Side-chain changes in a minibinder against diaminopimelate epimerase

The target was diaminopimelate epimerase from Bacillaceae, with this sequence: MSVQFLFEVQSVLPGEKNEEKIVLVSTELLYKTSGETIYTGVIPVRVTEHGVFVSVPAVTAAFNSKYLRTETLFRLKRYIKRMRDYLDFDNKE

The starting design was an 87-residue minibinder: NKEARAGARIDRLIAKLKRRLKSGKSSVAAEARLMRKIARIGRRYAKRFGRDPPPILYKLSKVALRHGPPSVRAEFRKILRKEQAKD

Predicted structure:
């Protein structure tokens, strides 16, 4: 039974350091065949000069499945990395 | 420059969506068609010029989420689901 991942940037907030971004990502997992929701929630991702770091505690709390945890970490990191140069703070226009 | 013209076209379409949503006079069907067009053109742009597709979808999401009624936001999520399935 295959799983579809849906990510949507909800917010981009300042972190504790000047150039750090805290990206709140609305995350939904569905069974592709039935469309039944497995998970809906918000997972924080830190974007720093050193890399993109998905919140392991949030992912661990969201899923009991090692497969879903591993897949979510990988896919969410990839999603944010591909768009990091375009992320703007919520109040920036 | 062909890339700059293609990028400008995408930006004009997103601006058109923004104006129509802010007007309050558009239908969900019309906006869904426009959003699907933007996603399609954005994917072709990304492929043609070696760019990643997510930045275009992010720009679209900011307009759809900020200015779209619930029905338009639901249609955007359908589009997002289809596009992210291609990753």
């Amino acid at each position: 039974m295959s799983v579809q991942f849906l990510f949507e940037v909800q917010s981009v907030l300042p972190g504790e350091k000047n150039e750090e971004k805290i990206v709140l990502v609305s995350t939904e997992l569905l069974y592709k065949t039935s469309g039944e929701t497995i998970y809906t929630g918000v997972i924080p991702v830190r974007v720093t000069e050193h890399g993109v770091f998905v919140s392991v505690p949030a992912v661990t709390a969201a899923f009991n499945s090692k497969y879903l945890r591993t897949e979510t970490l990988f896919r969410l990191k990839r999603y944010i990395k591909r768009m990091r140069d375009y992320l703007d703070f919520d109040n920036k226009e | 420059n062909k890339e700059a013209r293609a990028g400008a076209r995408i930006d004009r379409l997103i601006a058109k969506l923004k104006r129509r949503l802010k007007s309050g006079k558009s239908s969900v069907a019309a906006e869904a068609r426009l959003m699907r067009k933007i996603a399609r053109i954005g994917r072709r742009y990304a492929k043609r010029f070696g760019r990643d597709p997510p930045p275009i979808l992010y720009k679209l999401s900011k307009v759809a989420l900020r200015h779209g009624p619930p029905s338009v936001r639901a249609e955007f999520r359908k589009i997002l689901r289809k596009e992210q399935a291609k990753d």

All structures here were predicted, and every verdict on binding was computed from them rather than measured.

The first variant changed glutamine 84 to phenylalanine in the binder's fourth helix, and its predicted binding was inferior to the starting design's. Gln84 had rested against target Leu6 and Phe7 and hydrogen-bonded to the Phe7 backbone. Phenylalanine's side chain cannot make that bond, which may be why the variant could not be placed reliably on the target. The starting design remained the parent, the best design so far and the basis of the next variant.

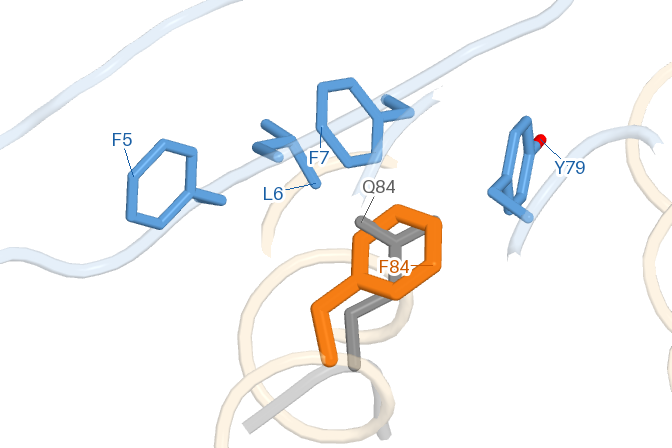
Glutamine 84 to phenylalanine, laid onto the parent's pose near target Leu6 and Phe7, with the old side chain gray, the new one orange and target residues blue. Here and below, any dashes link polar atoms that lie close in one sampled model; the discussion ignores those that don't recur across predictions.

Aspartate 87 to leucine, at the binder's last residue, impaired predicted binding. Asp87 had formed a salt bridge, a pairing of opposite charges, with Arg82 on a target helix. The variant had no dependable pose, so the missing charge was only a likely cause. Aspartate stayed.

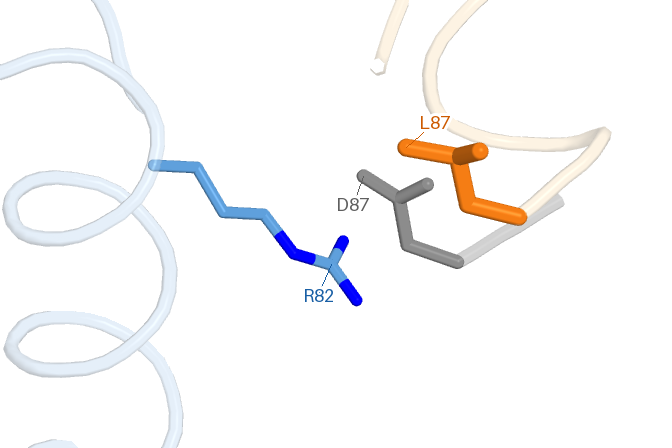
Aspartate 87 to leucine, beside target Arg82.

Bearing arginine 81 to valine in its fourth helix, the binder was predicted to bind far more strongly. Arg81 had leaned on target Gln4 and Leu6 and paired with Glu28. Valine kept the backbone hydrogen bond to Gln4 and settled against target Leu6 and Leu30, suggesting that a compact nonpolar side chain suited these strand leucines. Elsewhere, binder Ser61 gained a hydrogen bond to target Glu8, while binder Arg77 lost its salt bridge to that residue. This variant became the parent.

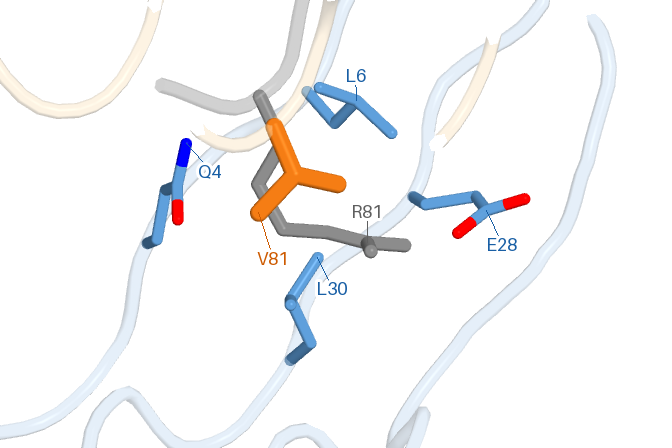
Arginine 81 to valine, among target Gln4, Leu6, Glu28 and Leu30.

Set against this parent, aspartate 52 to histidine in a binder loop gave far weaker computed binding. Histidine still touched target Arg82, but without the salt bridge, so this part of the binder probably needed a negative charge. Binder Pro55, Tyr58 and Ser61 also lost contacts with target Met83, Asp88 and Glu8, respectively. The variant was set aside.

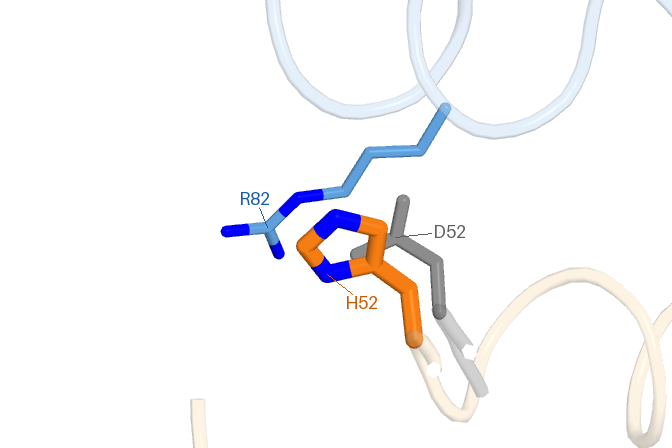
Aspartate 52 to histidine, beside target Arg82.

With phenylalanine 76 changed to arginine in the fourth helix, the modelled interaction was heavily disfavored. Phe76 had only grazed target Glu8, and the variant could not be positioned with confidence, so the contacts did not explain the result. The ring may have supported the binder's own fold, and it was retained.

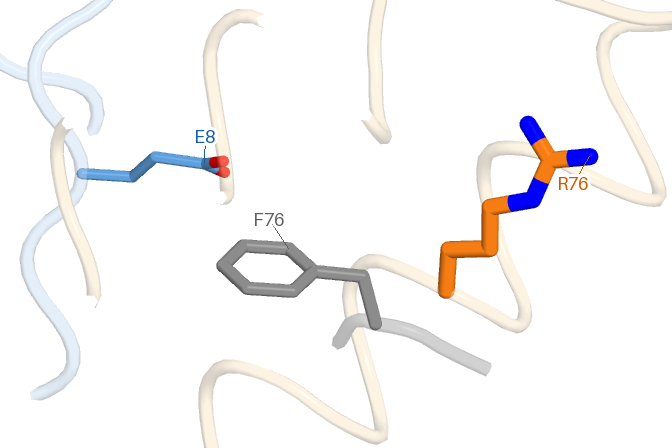
Phenylalanine 76 to arginine, laid onto the parent's pose near target Glu8.

In terms of predicted binding, arginine 77 to tyrosine made the binder far inferior to the parent. From the fourth helix, Arg77 had lain against target Leu6 and formed a salt bridge with Glu28. A bulky, uncharged tyrosine perhaps could not present a polar group to Glu28 in the right place, though there was no trustworthy pose to check. Arginine stayed.

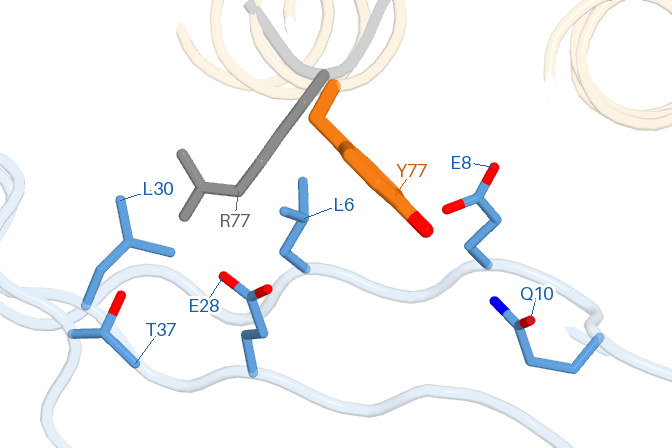
Arginine 77 to tyrosine, laid onto the parent's pose near target Leu6, Glu8 and Glu28.

Proline 54 to leucine, in the binder's third helix, was worth a look because it hardly moved predicted binding. Leucine met the same target residues, Tyr79, Arg82 and Met83, but the pose shifted. Binder Glu83 gained a salt bridge and a backbone hydrogen bond with target Arg82, and binder Val81 came to rest on target Gln4. Meanwhile, binder Tyr58 lost target Leu87 and Asp88, and binder Ser61 lost its bond to target Glu8. Gains and losses apparently cancelled, and the parent stood.

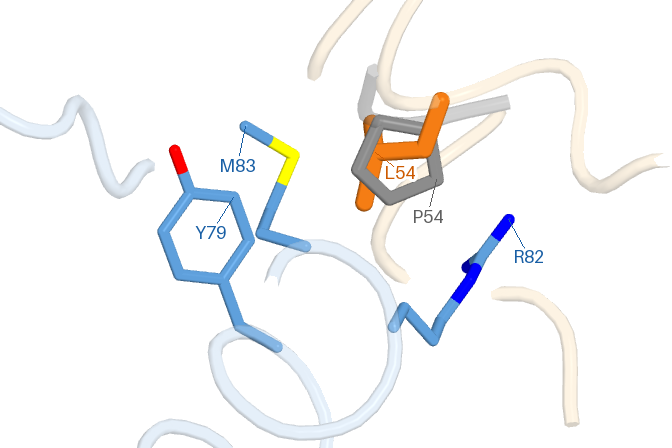
Proline 54 to leucine, facing target Tyr79, Arg82 and Met83.

Carrying arginine 66 to lysine, phenylalanine 76 to tyrosine and valine 81 to methionine, the binder was expected to bind far less strongly. In the third helix, Lys66 gave up a salt bridge with target Asp90 and only brushed Lys92 and Glu93. Binder Tyr76 remained marginal to target Glu8, while Met81 kept target Gln4 and Leu6 but lost Leu30. Binder Pro54 also left target Met83, and binder Ser61 lost its bond to Glu8. No single change could be blamed, and none was kept.

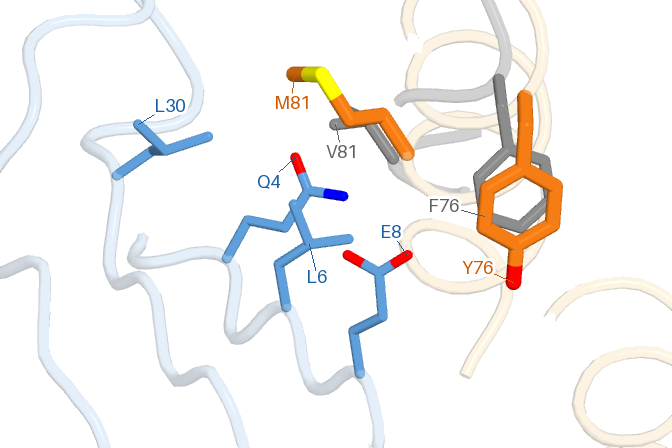
Valine 81 to methionine and phenylalanine 76 to tyrosine, with target Gln4, Leu6, Glu8 and Leu30.

Compared with the parent, proline 54 to isoleucine gave stronger predicted binding. Isoleucine touched the same target Tyr79, Arg82 and Met83, while binder Pro55 lost target Met83 and binder Tyr58 lost its bond to target Asp88, so the contacts alone did not explain the gain. Since leucine had not helped, shape may have mattered more than oiliness: isoleucine branches closer to the backbone. This variant became the parent.

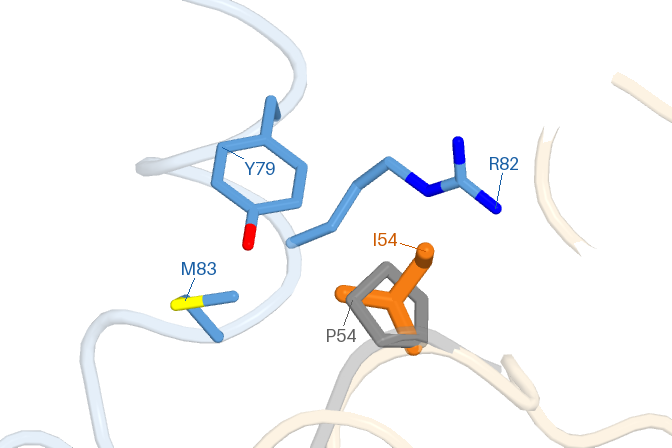
Proline 54 to isoleucine, facing target Tyr79, Arg82 and Met83.

Under lysine 18 to glutamate, isoleucine 54 to aspartate and leucine 80 to arginine together, the computed interaction was strongly disfavored. Position 18, in the binder's first helix, lost its salt bridge with target Glu93. Binder Asp54 gained one with target Arg82, and Arg80, replacing a leucine that had rested on target Glu8, paired with Glu8 and Glu28. Binder Ser61 lost its bond to Glu8, and binder Arg77 slipped off target Leu6. New salt bridges thus guaranteed nothing, although the harmful change could not be singled out. The parent was retained.

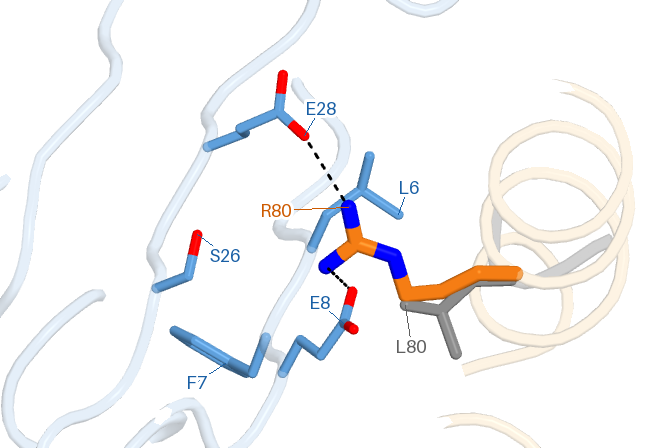
Leucine 80 to arginine, near target Leu6, Glu8 and Glu28.

For predicted binding, arginine 77 to histidine left the binder on par with the parent. Histidine still lay on target Leu6, and it met Glu28 with packing and a hydrogen bond in place of the salt bridge. A well-placed polar contact therefore seemed sufficient here, even without a full charge. The change was not carried forward.

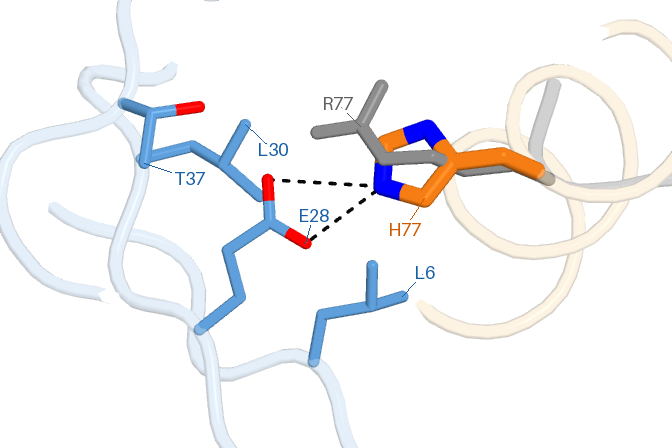
Arginine 77 to histidine, near target Leu6, Glu28 and Leu30.

The combination of lysine 59 to glycine, arginine 66 to lysine and glutamine 84 to asparagine greatly impaired modelled binding and left the pose uncertain. In the parent, these binder residues had respectively touched target Tyr86, paired with Glu93 and bonded to the Phe7 backbone. Glycine tends to destabilize helices, and asparagine reaches less far than glutamine, but neither effect was isolated. All were discarded.

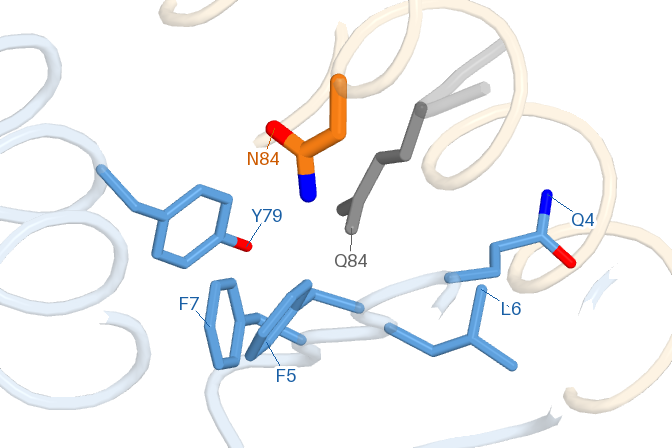
Glutamine 84 to asparagine, near target Phe5, Leu6 and Phe7.

Bearing proline 55 to tryptophan, tyrosine 58 to methionine and valine 81 to serine, the binder was predicted to bind far less strongly. Binder Pro55 had sat on target Tyr86, binder Tyr58 among target Val9, Met83, Tyr86 and Leu87, and binder Val81 on the strand leucines. No reliable pose emerged, plausibly because both nonpolar patches were disturbed at once. The parent stood.

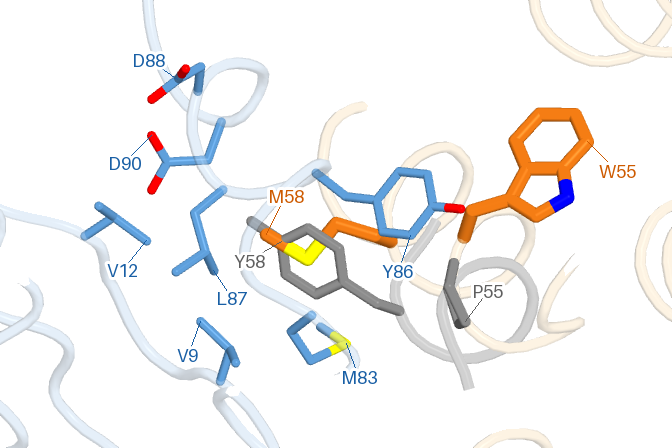
Tyrosine 58 to methionine and proline 55 to tryptophan, near target Val9, Met83, Tyr86 and Leu87.

Measured by prediction against the parent, leucine 65 to arginine was about equivalent. Both side chains reached from the third helix to lie against target Gln10. Arginine's hydrocarbon stem can stand in for leucine, which may explain the tolerance. The parent kept its leucine.

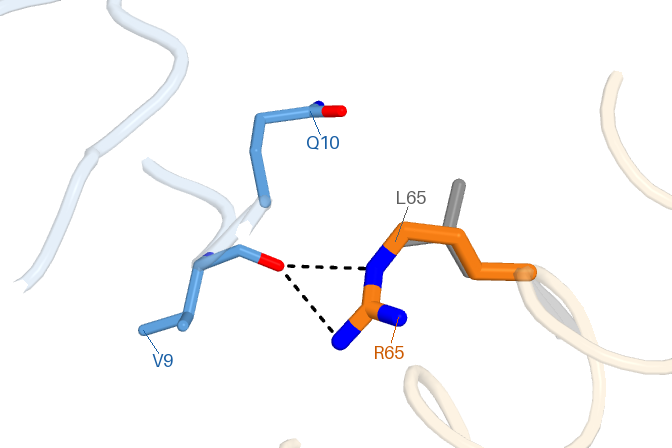
Leucine 65 to arginine, beside target Val9 and Gln10.

With arginine 77 changed to valine, the predicted interaction was sharply disfavored, and no convincing pose was found. Valine is short and cannot offer target Glu28 the polar contact that arginine and histidine had made, a likely reason why a residue that helped at binder position 81 did poorly one turn away. Arginine again stayed.

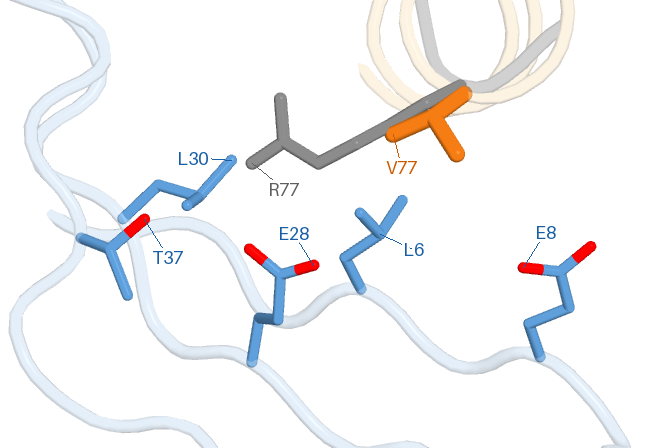
Arginine 77 to valine, laid onto the parent's pose near target Leu6, Glu28 and Leu30.

In terms of computed binding, aspartate 52 to histidine, isoleucine 54 to glutamate and leucine 65 to arginine together made the binder superior to the parent. His52 again gave up the salt bridge with target Arg82, but Glu54 now supplied one while still lying against target Tyr79, Arg82 and Met83. Binder Arg65 stayed on target Gln10, binder Pro55 regained Met83, and binder Asp87 added a salt bridge with target Arg78.

The histidine alone had been very damaging in an earlier parent, and the arginine alone had been neutral. A reasonable inference was that glutamate took over the charge pairing, though it was never tried by itself. All three changes entered the new parent.

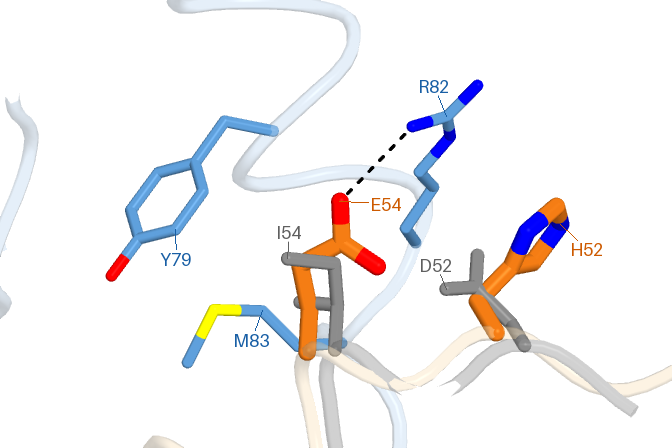
Isoleucine 54 to glutamate and aspartate 52 to histidine, with target Tyr79, Arg82 and Met83.

Leucine 80 to asparagine, in the fourth helix, deserved a look because it left predicted binding about where it was. Leucine had touched target Leu6 and Glu8, whereas asparagine kept Leu6 and hydrogen-bonded to the target's Phe7 backbone. That bond may have offset both the reduced packing and the loss of binder Asp87's bridge to target Arg78. Leucine was retained.

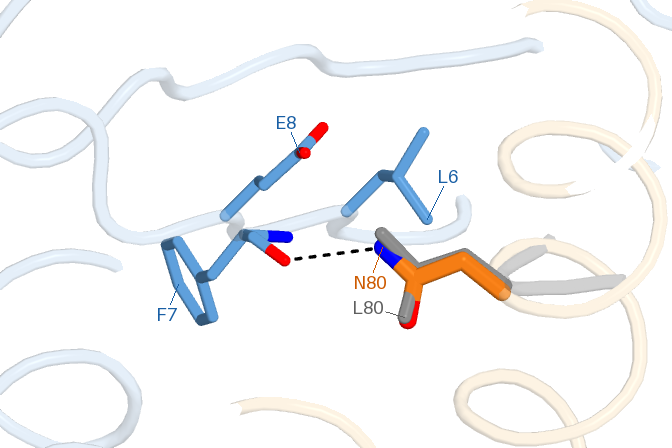
Leucine 80 to asparagine, beside target Leu6, Phe7 and Glu8.

Carrying tyrosine 58 to phenylalanine in its third helix, the binder was expected to bind with essentially unchanged strength. The ring still sat among target Val9, Met83, Tyr86 and Leu87, but without the hydroxyl it lost the hydrogen bond to the Asp88 backbone. Binder Arg66 gained a bond to the backbone of target Asp90, and binder Asp87 lost its pairing with target Arg78. The ring's packing seemed to matter more than its hydroxyl. Tyrosine stayed.

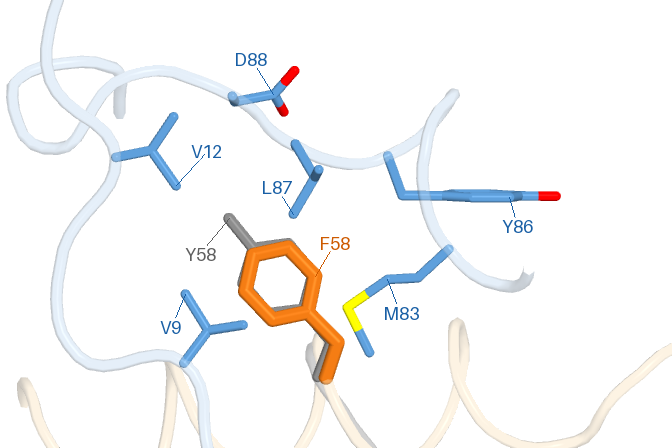
Tyrosine 58 to phenylalanine, among target Val9, Met83, Tyr86, Leu87 and Asp88.

With aspartate 87 changed to glutamate, the modelled interaction was practically unaffected. Glutamate preserved the salt bridges with target Arg78 and Arg82, and binder Arg65 gained a hydrogen bond to the backbone of target Val9. Taken with the earlier leucine variant, this suggested that charge mattered more than length at the binder's end. The parent was kept.

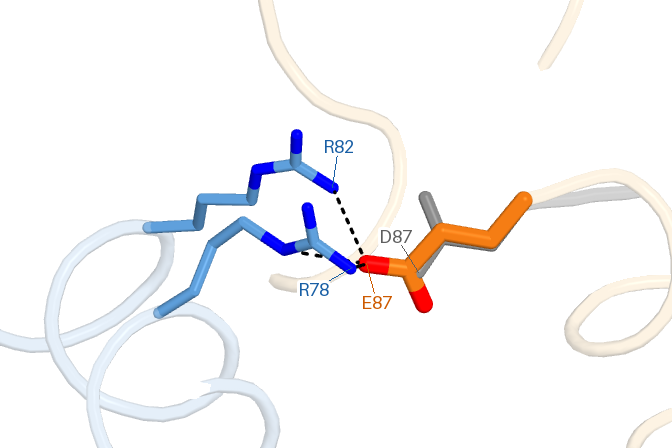
Aspartate 87 to glutamate, beside target Arg78 and Arg82.

The best design overall therefore differed from the start by aspartate 52 to histidine, proline 54 to glutamate, leucine 65 to arginine and arginine 81 to valine. It ranked far above the start in predicted binding, and its interface was modelled with confidence. Its sequence was: NKEARAGARIDRLIAKLKRRLKSGKSSVAAEARLMRKIARIGRRYAKRFGRHPEPILYKLSKVARRHGPPSVRAEFRKILVKEQAKD

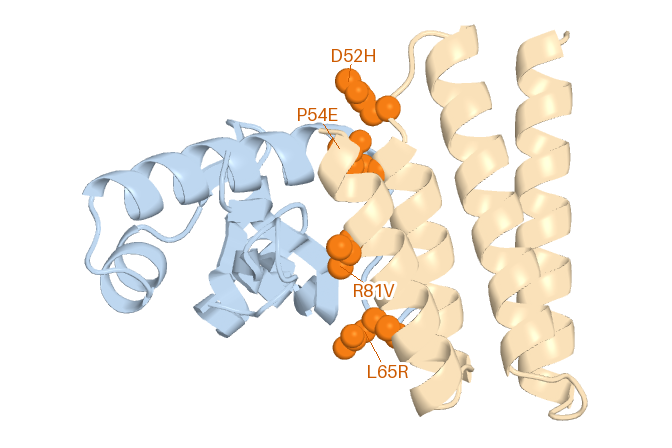
The whole final complex, with the target pale blue, the binder pale orange and the side chains that differ from the start as orange spheres.

The predictions favored a binder whose third and fourth helices covered the target's nonpolar patches, with polar partners around them. Along the target's strands, they favored a compact valine at binder position 81 against Leu6 and Leu30, glutamine at 84 reaching the Phe7 backbone, and arginine or histidine at 77 engaging Glu28. Along the target's helix, the best-ranked designs had an aromatic ring at binder position 58 against Met83 and Tyr86, and acids near Arg82, one at binder position 87 and another at 52 or, as glutamate, at 54. Binder positions 65 and 80 were more forgiving, accepting arginine and asparagine respectively.

The predictions disfavored removing an acid near target Arg82 without a replacement, and putting tyrosine or valine at binder position 77, phenylalanine at 84 or arginine at 76. They also argued against choosing side chains for salt bridges alone, since the largest single gain came from giving one up for what appeared to be a better nonpolar fit.